User: The target is a C2 domain-containing protein from Putridiphycobacter roseus. Its sequence, possibly just one domain, is: MFTACQKKGCQTIYAINYSPSAEKQDGSCIYYTKGNISKIELSNFPKMDLNNEPWDADSPADIFIRYTDSMDVVKYQTAELVDVNDVVSWIFPLPIGFNKNEGVVYFKVYEADDFTVESMGIIPLDFDAYMHEANNELNKYPDSIMVSQDEIELKIFVDWTV

The starting antibody Fv is: VH: QVQLQESGGDLVKPGGSLRLSCAASGFTDDYGYTNWVRQAPGKGLEWLSSIWWDGDYINYADSVKGRFTISRDNAKNSLYLQMNSLRAEDTAVYYCARESLEEGIFGYLAYWGQGTLVTVSS VL: QSALTQPPSASGSPGQSVTISCTGTSSGSRGFEFVSWYQQHPGKAPKLMIYEVNKRPSGVPDRFSGSKSGNTASLTVSGLQAEDEADYFCSSQAGGKRGVFGGGTKLTVL

A model of the two together, with the target as the first chain:
Amino acid sequence: MFTACQKKGCQTIYAINYSPSAEKQDGSCIYYTKGNISKIELSNFPKMDLNNEPWDADSPADIFIRYTDSMDVVKYQTAELVDVNDVVSWIFPLPIGFNKNEGVVYFKVYEADDFTVESMGIIPLDFDAYMHEANNELNKYPDSIMVSQDEIELKIFVDWTV
Amino acid sequence: QVQLQESGGDLVKPGGSLRLSCAASGFTDDYGYTNWVRQAPGKGLEWLSSIWWDGDYINYADSVKGRFTISRDNAKNSLYLQMNSLRAEDTAVYYCARESLEEGIFGYLAYWGQGTLVTVSS
Amino acid sequence: QSALTQPPSASGSPGQSVTISCTGTSSGSRGFEFVSWYQQHPGKAPKLMIYEVNKRPSGVPDRFSGSKSGNTASLTVSGLQAEDEADYFCSSQAGGKRGVFGGGTKLTVL
């Protein structure tokens, strides 16, 4: 009686080297553990500040975002978009990198006028929730991540890398 | 060693035009805003204009809007200020200045050039 | 008119501390957290000394410190030295509108 050799490989369907013909898991699975933010899309924001007053009495809001790490160190600040009334986006041809196990990051959304800058809100994101060790296996390595808090909606576009 | 070097300052008559240049060298990136700031003799600093590294976001102070045009050429690592309809009150030293991505100094003028003098006089 | 008000002059003796104020016109705003300070010696370009109220760039001595209360930012120079004699400008930033500057304070070391 001859026993056929088992074909070894990665049996995890969300691994980048998933082998559907593998008969035995051999620990060869490769996962994305890094990524870059390529675009941030702001689709909604509050029309009033935290004191229920208009952000800018004379014109629509001027908006920018700061990206910080878990220690609240600023890693990036976007350009200011002037007179925002609609869905706007920032495209980053020099991508903002992140790595697995760096903790929660923050997207701080600000309104600017001639002499002041005010916070619209702070949106936390844990990129690890979208990697192979996350509790929700169906939502691994998405091309974009939608995050919302109060009236702020951001869509974070991600290029995952090894 | 990072460096910003302005050039093109000269004596011009009122109503004339002048083009300033700022050459950048030694930077590991050109990301962020690059700015023109001027200082009239014996006076304070006045921000004039900014341009985002990709050229898509441009801002002007009210005092120069419509007369001055900022531009950049990333292939040459250069920033420009085209100044038209010059007035006596435009007499100043003109500086270029930029942020520091490497130090995480965003929204602040971390690097400055040496300045170039523009004199507007009849 | 400048939106940031600084005293035109300040002075101190070597070794003392001097504080320069910078007051904005937007009272009650929380946005005055984006203040920076620039030192300028005669004939030289400005140099960033303090950013974001109280942070120092690399190479700036720790005897330069910043703070704020309400719409007033302060630059404090402790252990005053002769080379600290310069003009000092505050700036409040609004995104892409870089460098709304105060009128400047001439610091004299006696």

Where does it sit?

Advisor: It covers target strands carrying Phe64, Arg66, Tyr76 and Val117, plus loops around Ala79, Pro93 and Phe115. All structures and effects here are computed by structure prediction, not measured. Numbering is sequential along each chain; binder residues are marked VH or VL, and the rest are the target's.

User: What does VH Tyr31→His do?

Advisor: This CDR-H1 tyrosine rests against target Tyr76 and Leu94. Predicted binding is weaker with histidine, so the starting design remains the template. The new ring touches and hydrogen-bonds to Tyr76 but loses Leu94, suggesting that a polar bond poorly replaces nonpolar contact here.

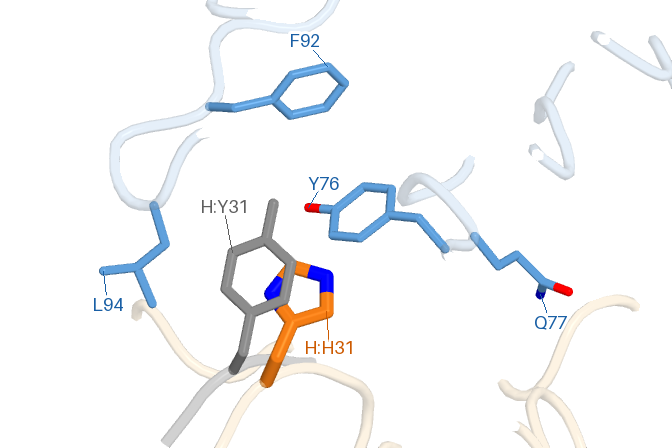
VH Tyr31→His near target Tyr76 and Leu94, with the old side chain gray, the new one orange and target residues blue. Each close-up shows one of several predicted models, with close polar atoms joined by dashes; a bond that most other predictions lack is treated as absent in the text.

User: And VL Ser26→Trp/Lys97→Arg?

Advisor: VL Ser26 in CDR-L1 only grazes target Phe115, as VL Lys97 in CDR-L3 does Glu80. The pair brings a predicted gain and becomes the template. Tryptophan lies against Thr116, while arginine forms salt bridges with Asp62 and Glu80. Added surface and charge pairing could each contribute.

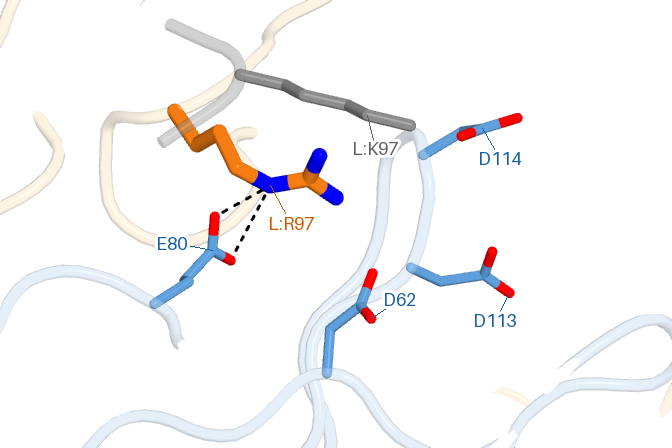
VL Lys97→Arg beside target Asp62 and Glu80.

User: What about VH Phe106→Ile, in CDR-H3?

Advisor: The phenylalanine covers target Val74 through Gln77, with a backbone hydrogen bond to Arg66. Isoleucine is predicted to be tolerated, with no clear change, and the template stays. It keeps that bond and the Val74 and Gln77 contacts, so an aromatic ring seems dispensable.

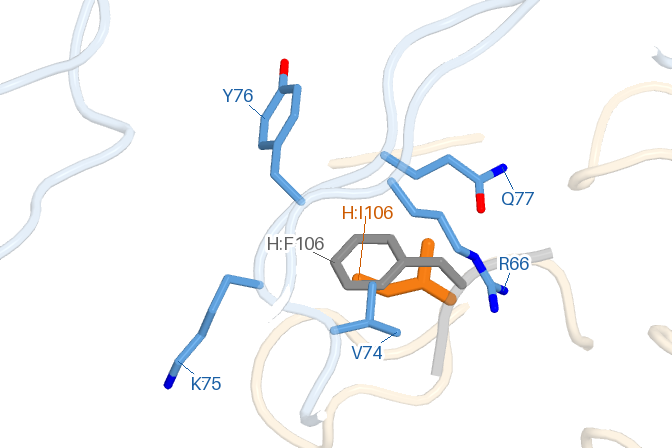
VH Phe106→Ile with target Arg66, Val74, Tyr76 and Gln77.

User: How does VL Glu52→Leu fare?

Advisor: This CDR-L2 glutamate forms a salt bridge with target Arg66. The modelled interaction gets weaker, and leucine is not kept. It merely brushes Arg66, and the pose shifts, moving VH Tyr31 from Tyr76 toward Ile91 and Pro93. The lost charge pair probably helps hold the binder in position.

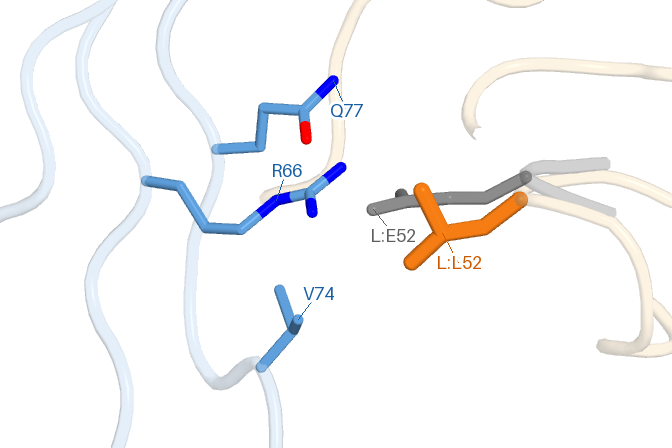
VL Glu52→Leu near target Arg66, Val74 and Gln77, with the old binder laid onto the new pose.

User: Suppose the variant is VL Arg30→Glu/Glu52→Asp?

Advisor: VL Arg30 in CDR-L1 lies against target Glu118, and VL Glu52 pairs with Arg66. Predicted binding is stronger, making this the template. Aspartate preserves the salt bridge, and the new glutamate still touches Glu118 despite their like charges. Elsewhere, VL Ala94 meets Phe115 and VL Gly95 makes a backbone hydrogen bond with Asp113, though VL Ser92 loses its bond to Phe115. CDR-L3 may settle better, but the substituted residues' own contacts don't explain the gain.

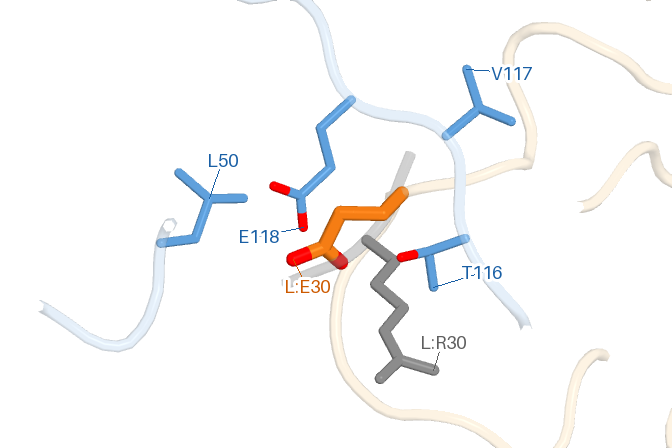
VL Arg30→Glu near target Thr116, Val117 and Glu118, with the old binder laid onto the new pose.

User: What happens with VH Trp53→Leu/VL Ala94→Gly?

Advisor: The CDR-H2 tryptophan touches target Pro93, and the alanine touches Phe115. Together the substitutions are predicted to be harmless but no improvement, so the template stands. Leucine finds no steady partner and glycine only skims the target. VL Trp26, Ser92 and Val100 pick up contacts with Phe115, perhaps compensating.

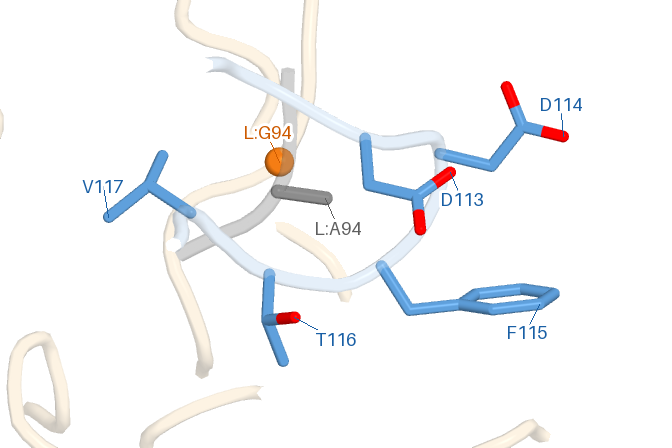
VL Ala94→Gly beside target Asp114, Phe115 and Thr116.

User: And VL Ala94→Met alone?

Advisor: Against the template, where alanine meets target Phe115, predicted binding is essentially unchanged, and alanine stays. Methionine reaches Asp114 as well as Phe115, so there appears to be room here but little reward for filling it.

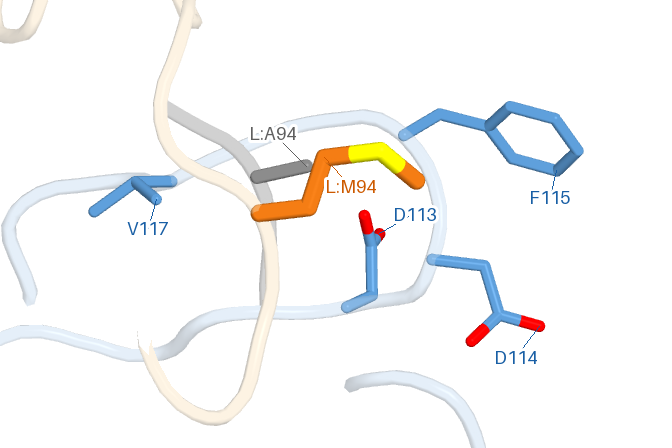
VL Ala94→Met with target Asp114 and Phe115.

User: What does VH Tyr31→Ile do?

Advisor: In the current template, the tyrosine touches target Tyr76 and hydrogen-bonds to the Gln77 backbone. Isoleucine is predicted to be advantageous and is carried forward. It sits against Tyr76 and Pro93, while VH Trp52 gains contact with Tyr76, VH Leu101 with Ile96, and VL Trp26 with Phe115. Given the histidine result, this patch seems to prefer a compact hydrophobic side chain to a hydrogen-bonding ring.

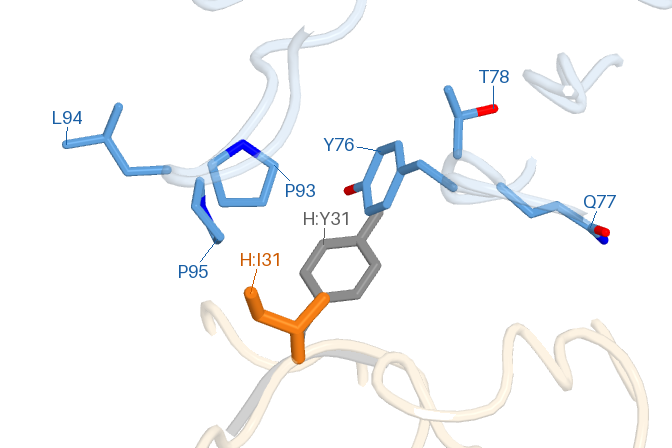
VH Tyr31→Ile among target Tyr76, Gln77, Pro93 and Leu94.

User: How about VL Glu30→Tyr/Asp52→Ser?

Advisor: The glutamate lies against target Glu118, and the aspartate pairs with Arg66. This variant gives a predicted loss and is dropped. Tyrosine scarcely reaches Val117 and Ser119, serine hardly meets Arg66, and a salt bridge from VL Lys55 to Asp72 disappears. Removing the acid opposite Arg66 is a plausible cause, as with leucine, though the tyrosine may share responsibility.

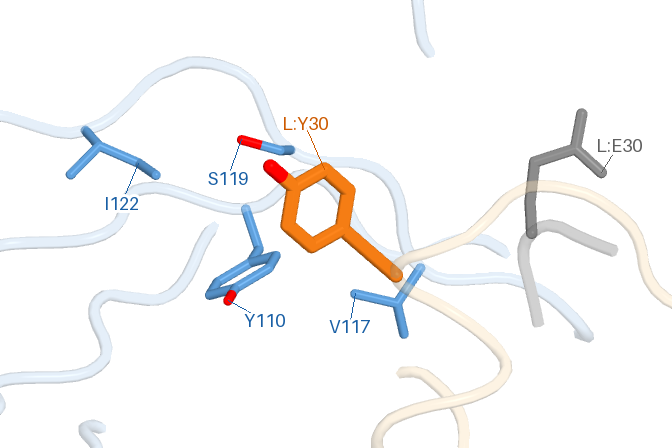
VL Glu30→Tyr near target Val117 and Ser119, with the old binder laid onto the new pose.

User: And VL Glu30→Gly by itself?

Advisor: This removes the acid lying beside target Glu118. The modelled interaction is about as strong as before, and the template keeps glutamate. Glycine makes only glancing contact with Thr116 and Glu118. Either the glutamate contributes little, or its packing and charge repulsion roughly cancel.

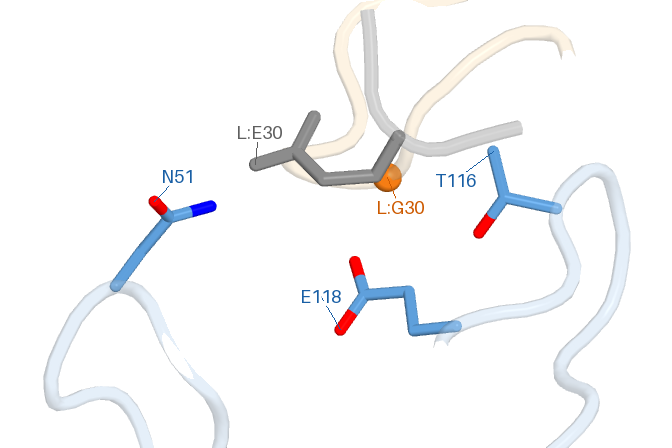
VL Glu30→Gly near target Thr116 and Glu118.

User: What about VH Phe106→Ser?

Advisor: The ring now rests on target Val74, Tyr76 and Gln77, with the backbone bonded to Arg66. Serine is predicted to be harmful, so phenylalanine stays. The bond and the Gln77 contact survive, but serine reaches neither Val74 nor Tyr76. Since the tolerated isoleucine keeps Val74, hydrophobic bulk against that residue probably matters.

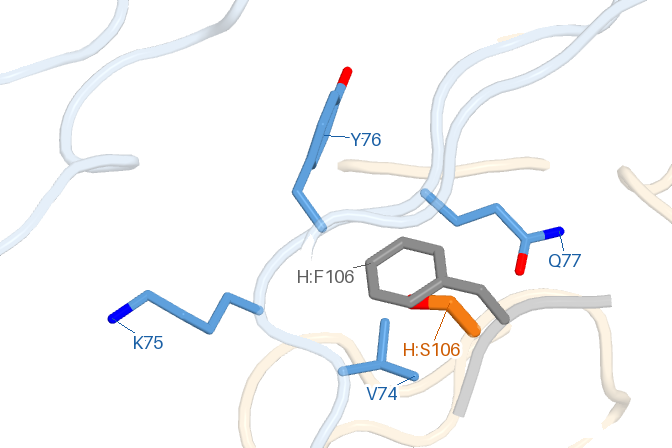
VH Phe106→Ser alongside target Val74, Tyr76 and Gln77.

User: How does VH Tyr108→Asp/VL Gly96→Ala compare?

Advisor: The CDR-H3 tyrosine just brushes target Arg66, and the CDR-L3 glycine is similarly marginal at Asp62 and Glu80. There is no clear predicted gain or loss, and neither substitution is adopted. Aspartate makes no lasting contact, and alanine only grazes Glu80. An acid near Arg66 apparently needs the right placement to pair with it.

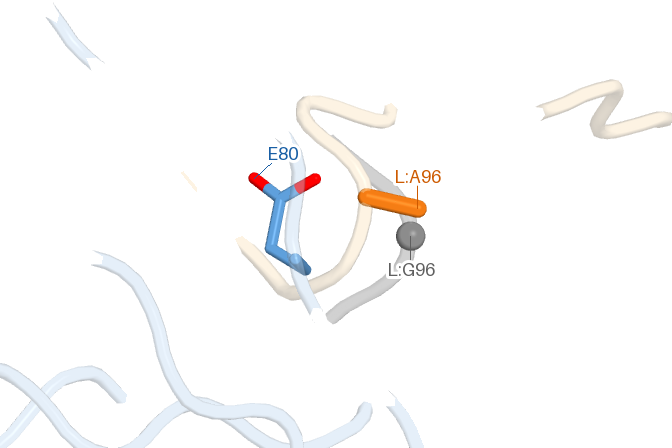
VL Gly96→Ala next to target Glu80.

User: What comes of VL Phe34→Tyr/Val100→Ser?

Advisor: VL Phe34 in CDR-L1 nestles among target Phe64, Tyr110, Val117 and Arg66, while VL Val100 in CDR-L3 lightly touches Phe115. Predicted binding is much weaker, and the template is unchanged. Tyrosine retains only Val117, serine has no stable contact, and the pose shifts, costing VH contacts with Tyr76, Ile96 and Arg66. The added hydroxyl may not fit this largely hydrophobic pocket, although its effect cannot be separated from the serine's.

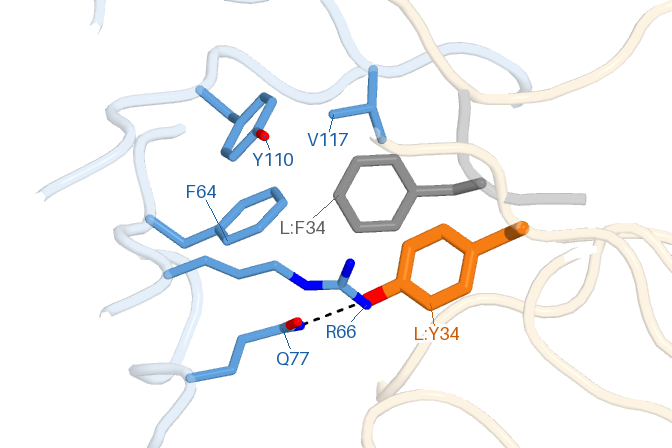
VL Phe34→Tyr with target Phe64, Arg66, Tyr110 and Val117.

User: And VL Asp52→Glu/Arg97→Lys?

Advisor: The aspartate pairs with target Arg66; the arginine now lies along Gln77 and Glu80 and hydrogen-bonds to the Thr78 backbone. Restoring the starting residues is predicted to be damaging, so neither returns. Glutamate still pairs with Arg66, and lysine bridges to Asp62 and touches Glu80. However, the Gln77 and Thr78 contacts go, as do those of VL Lys55 with Asp72 and VH Leu101 with Ile96. Both charges are conserved, so side-chain length or shape probably matters at one or both positions.

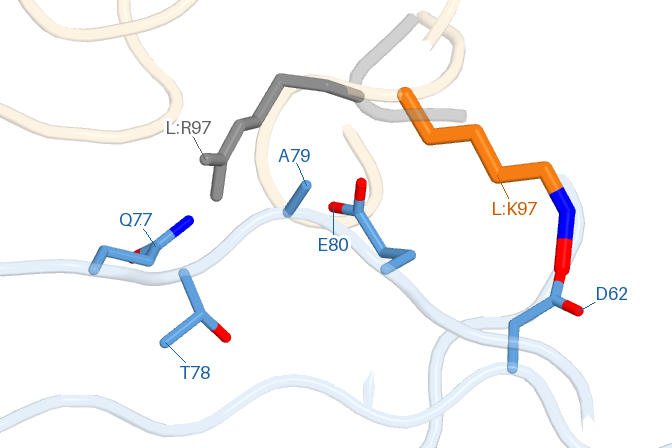
VL Arg97→Lys among target Asp62, Gln77, Thr78 and Glu80.

User: What does VH Trp53→Phe do?

Advisor: The tryptophan leans on target Pro93. Phenylalanine is predicted to be tolerated without a clear advantage, so tryptophan remains. The smaller ring also reaches Pro93, which is presumably all this position offers.

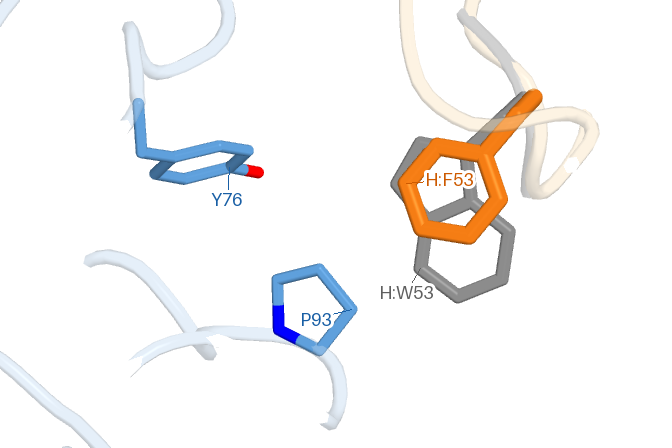
VH Trp53→Phe near target Tyr76 and Pro93.

User: How about VH Gly104→Arg/VL Phe34→Leu?

Advisor: The CDR-H3 glycine passes lightly by target Val74, and the phenylalanine occupies the pocket of Phe64, Arg66, Tyr110 and Val117. The predicted loss is large, and the variant is discarded. The complex cannot be modelled with confidence, so no new contacts can be described. Leucine might underfill the pocket, or arginine might crowd the interface.

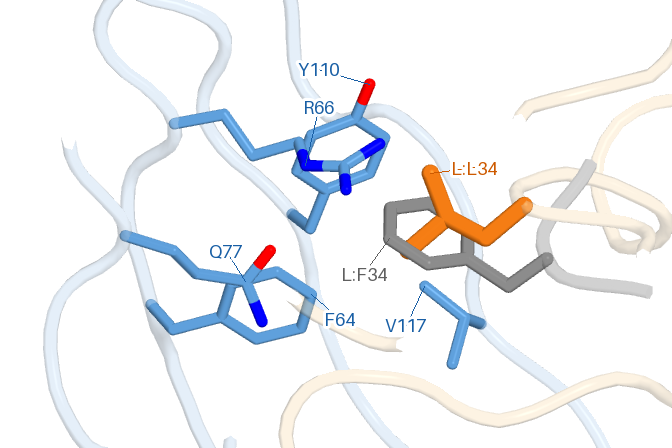
VL Phe34→Leu with target Phe64, Arg66, Tyr110 and Val117.

User: Which design is best overall?

Advisor: The template carrying VH Tyr31→Ile and VL Ser26→Trp/Arg30→Glu/Glu52→Asp/Lys97→Arg. Its predicted binding is far stronger than the starting design's, with a confidently modelled interface. Its sequence is: VH: QVQLQESGGDLVKPGGSLRLSCAASGFTDDIGYTNWVRQAPGKGLEWLSSIWWDGDYINYADSVKGRFTISRDNAKNSLYLQMNSLRAEDTAVYYCARESLEEGIFGYLAYWGQGTLVTVSS VL: QSALTQPPSASGSPGQSVTISCTGTWSGSEGFEFVSWYQQHPGKAPKLMIYDVNKRPSGVPDRFSGSKSGNTASLTVSGLQAEDEADYFCSSQAGGRRGVFGGGTKLTVL

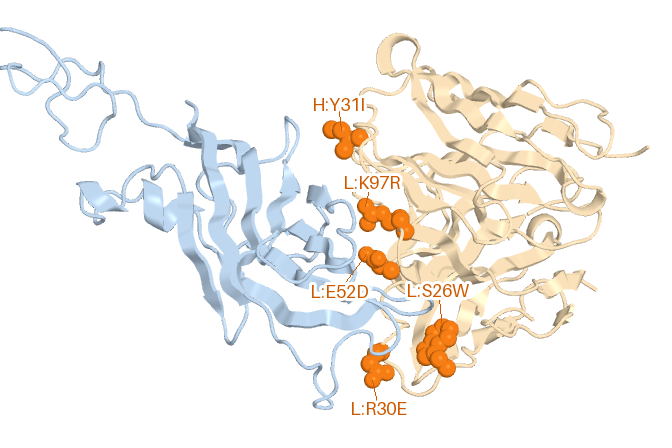
The whole final complex, with the target pale blue, the binder pale orange and side chains that differ from the start as orange spheres.

User: So what does this target want from a binder?

Advisor: The predictions favor hydrophobic packing supported by well-placed charges. VH 31 does best with isoleucine against target Tyr76 and Pro93, and VH 106 needs nonpolar bulk, phenylalanine or isoleucine, against Val74. Target Arg66 wants an acid at VL 52, possibly aspartate over glutamate. VL Phe34 looks central in the pocket of Phe64, Tyr110 and Val117, though both large predicted losses involving it include another substitution. VL Arg97 near Glu80 and VL Trp26 on Phe115 and Thr116 are favored as a pair. VH Tyr33, Trp52 and Tyr57 cover the region around Ala79 but are untested, while VH 53, VL 30 and VL 94 allow some variation.

The predictions argue against histidine at VH 31, serine at VH 106, an uncharged residue at VL 52, and disturbing the VL Phe34 pocket.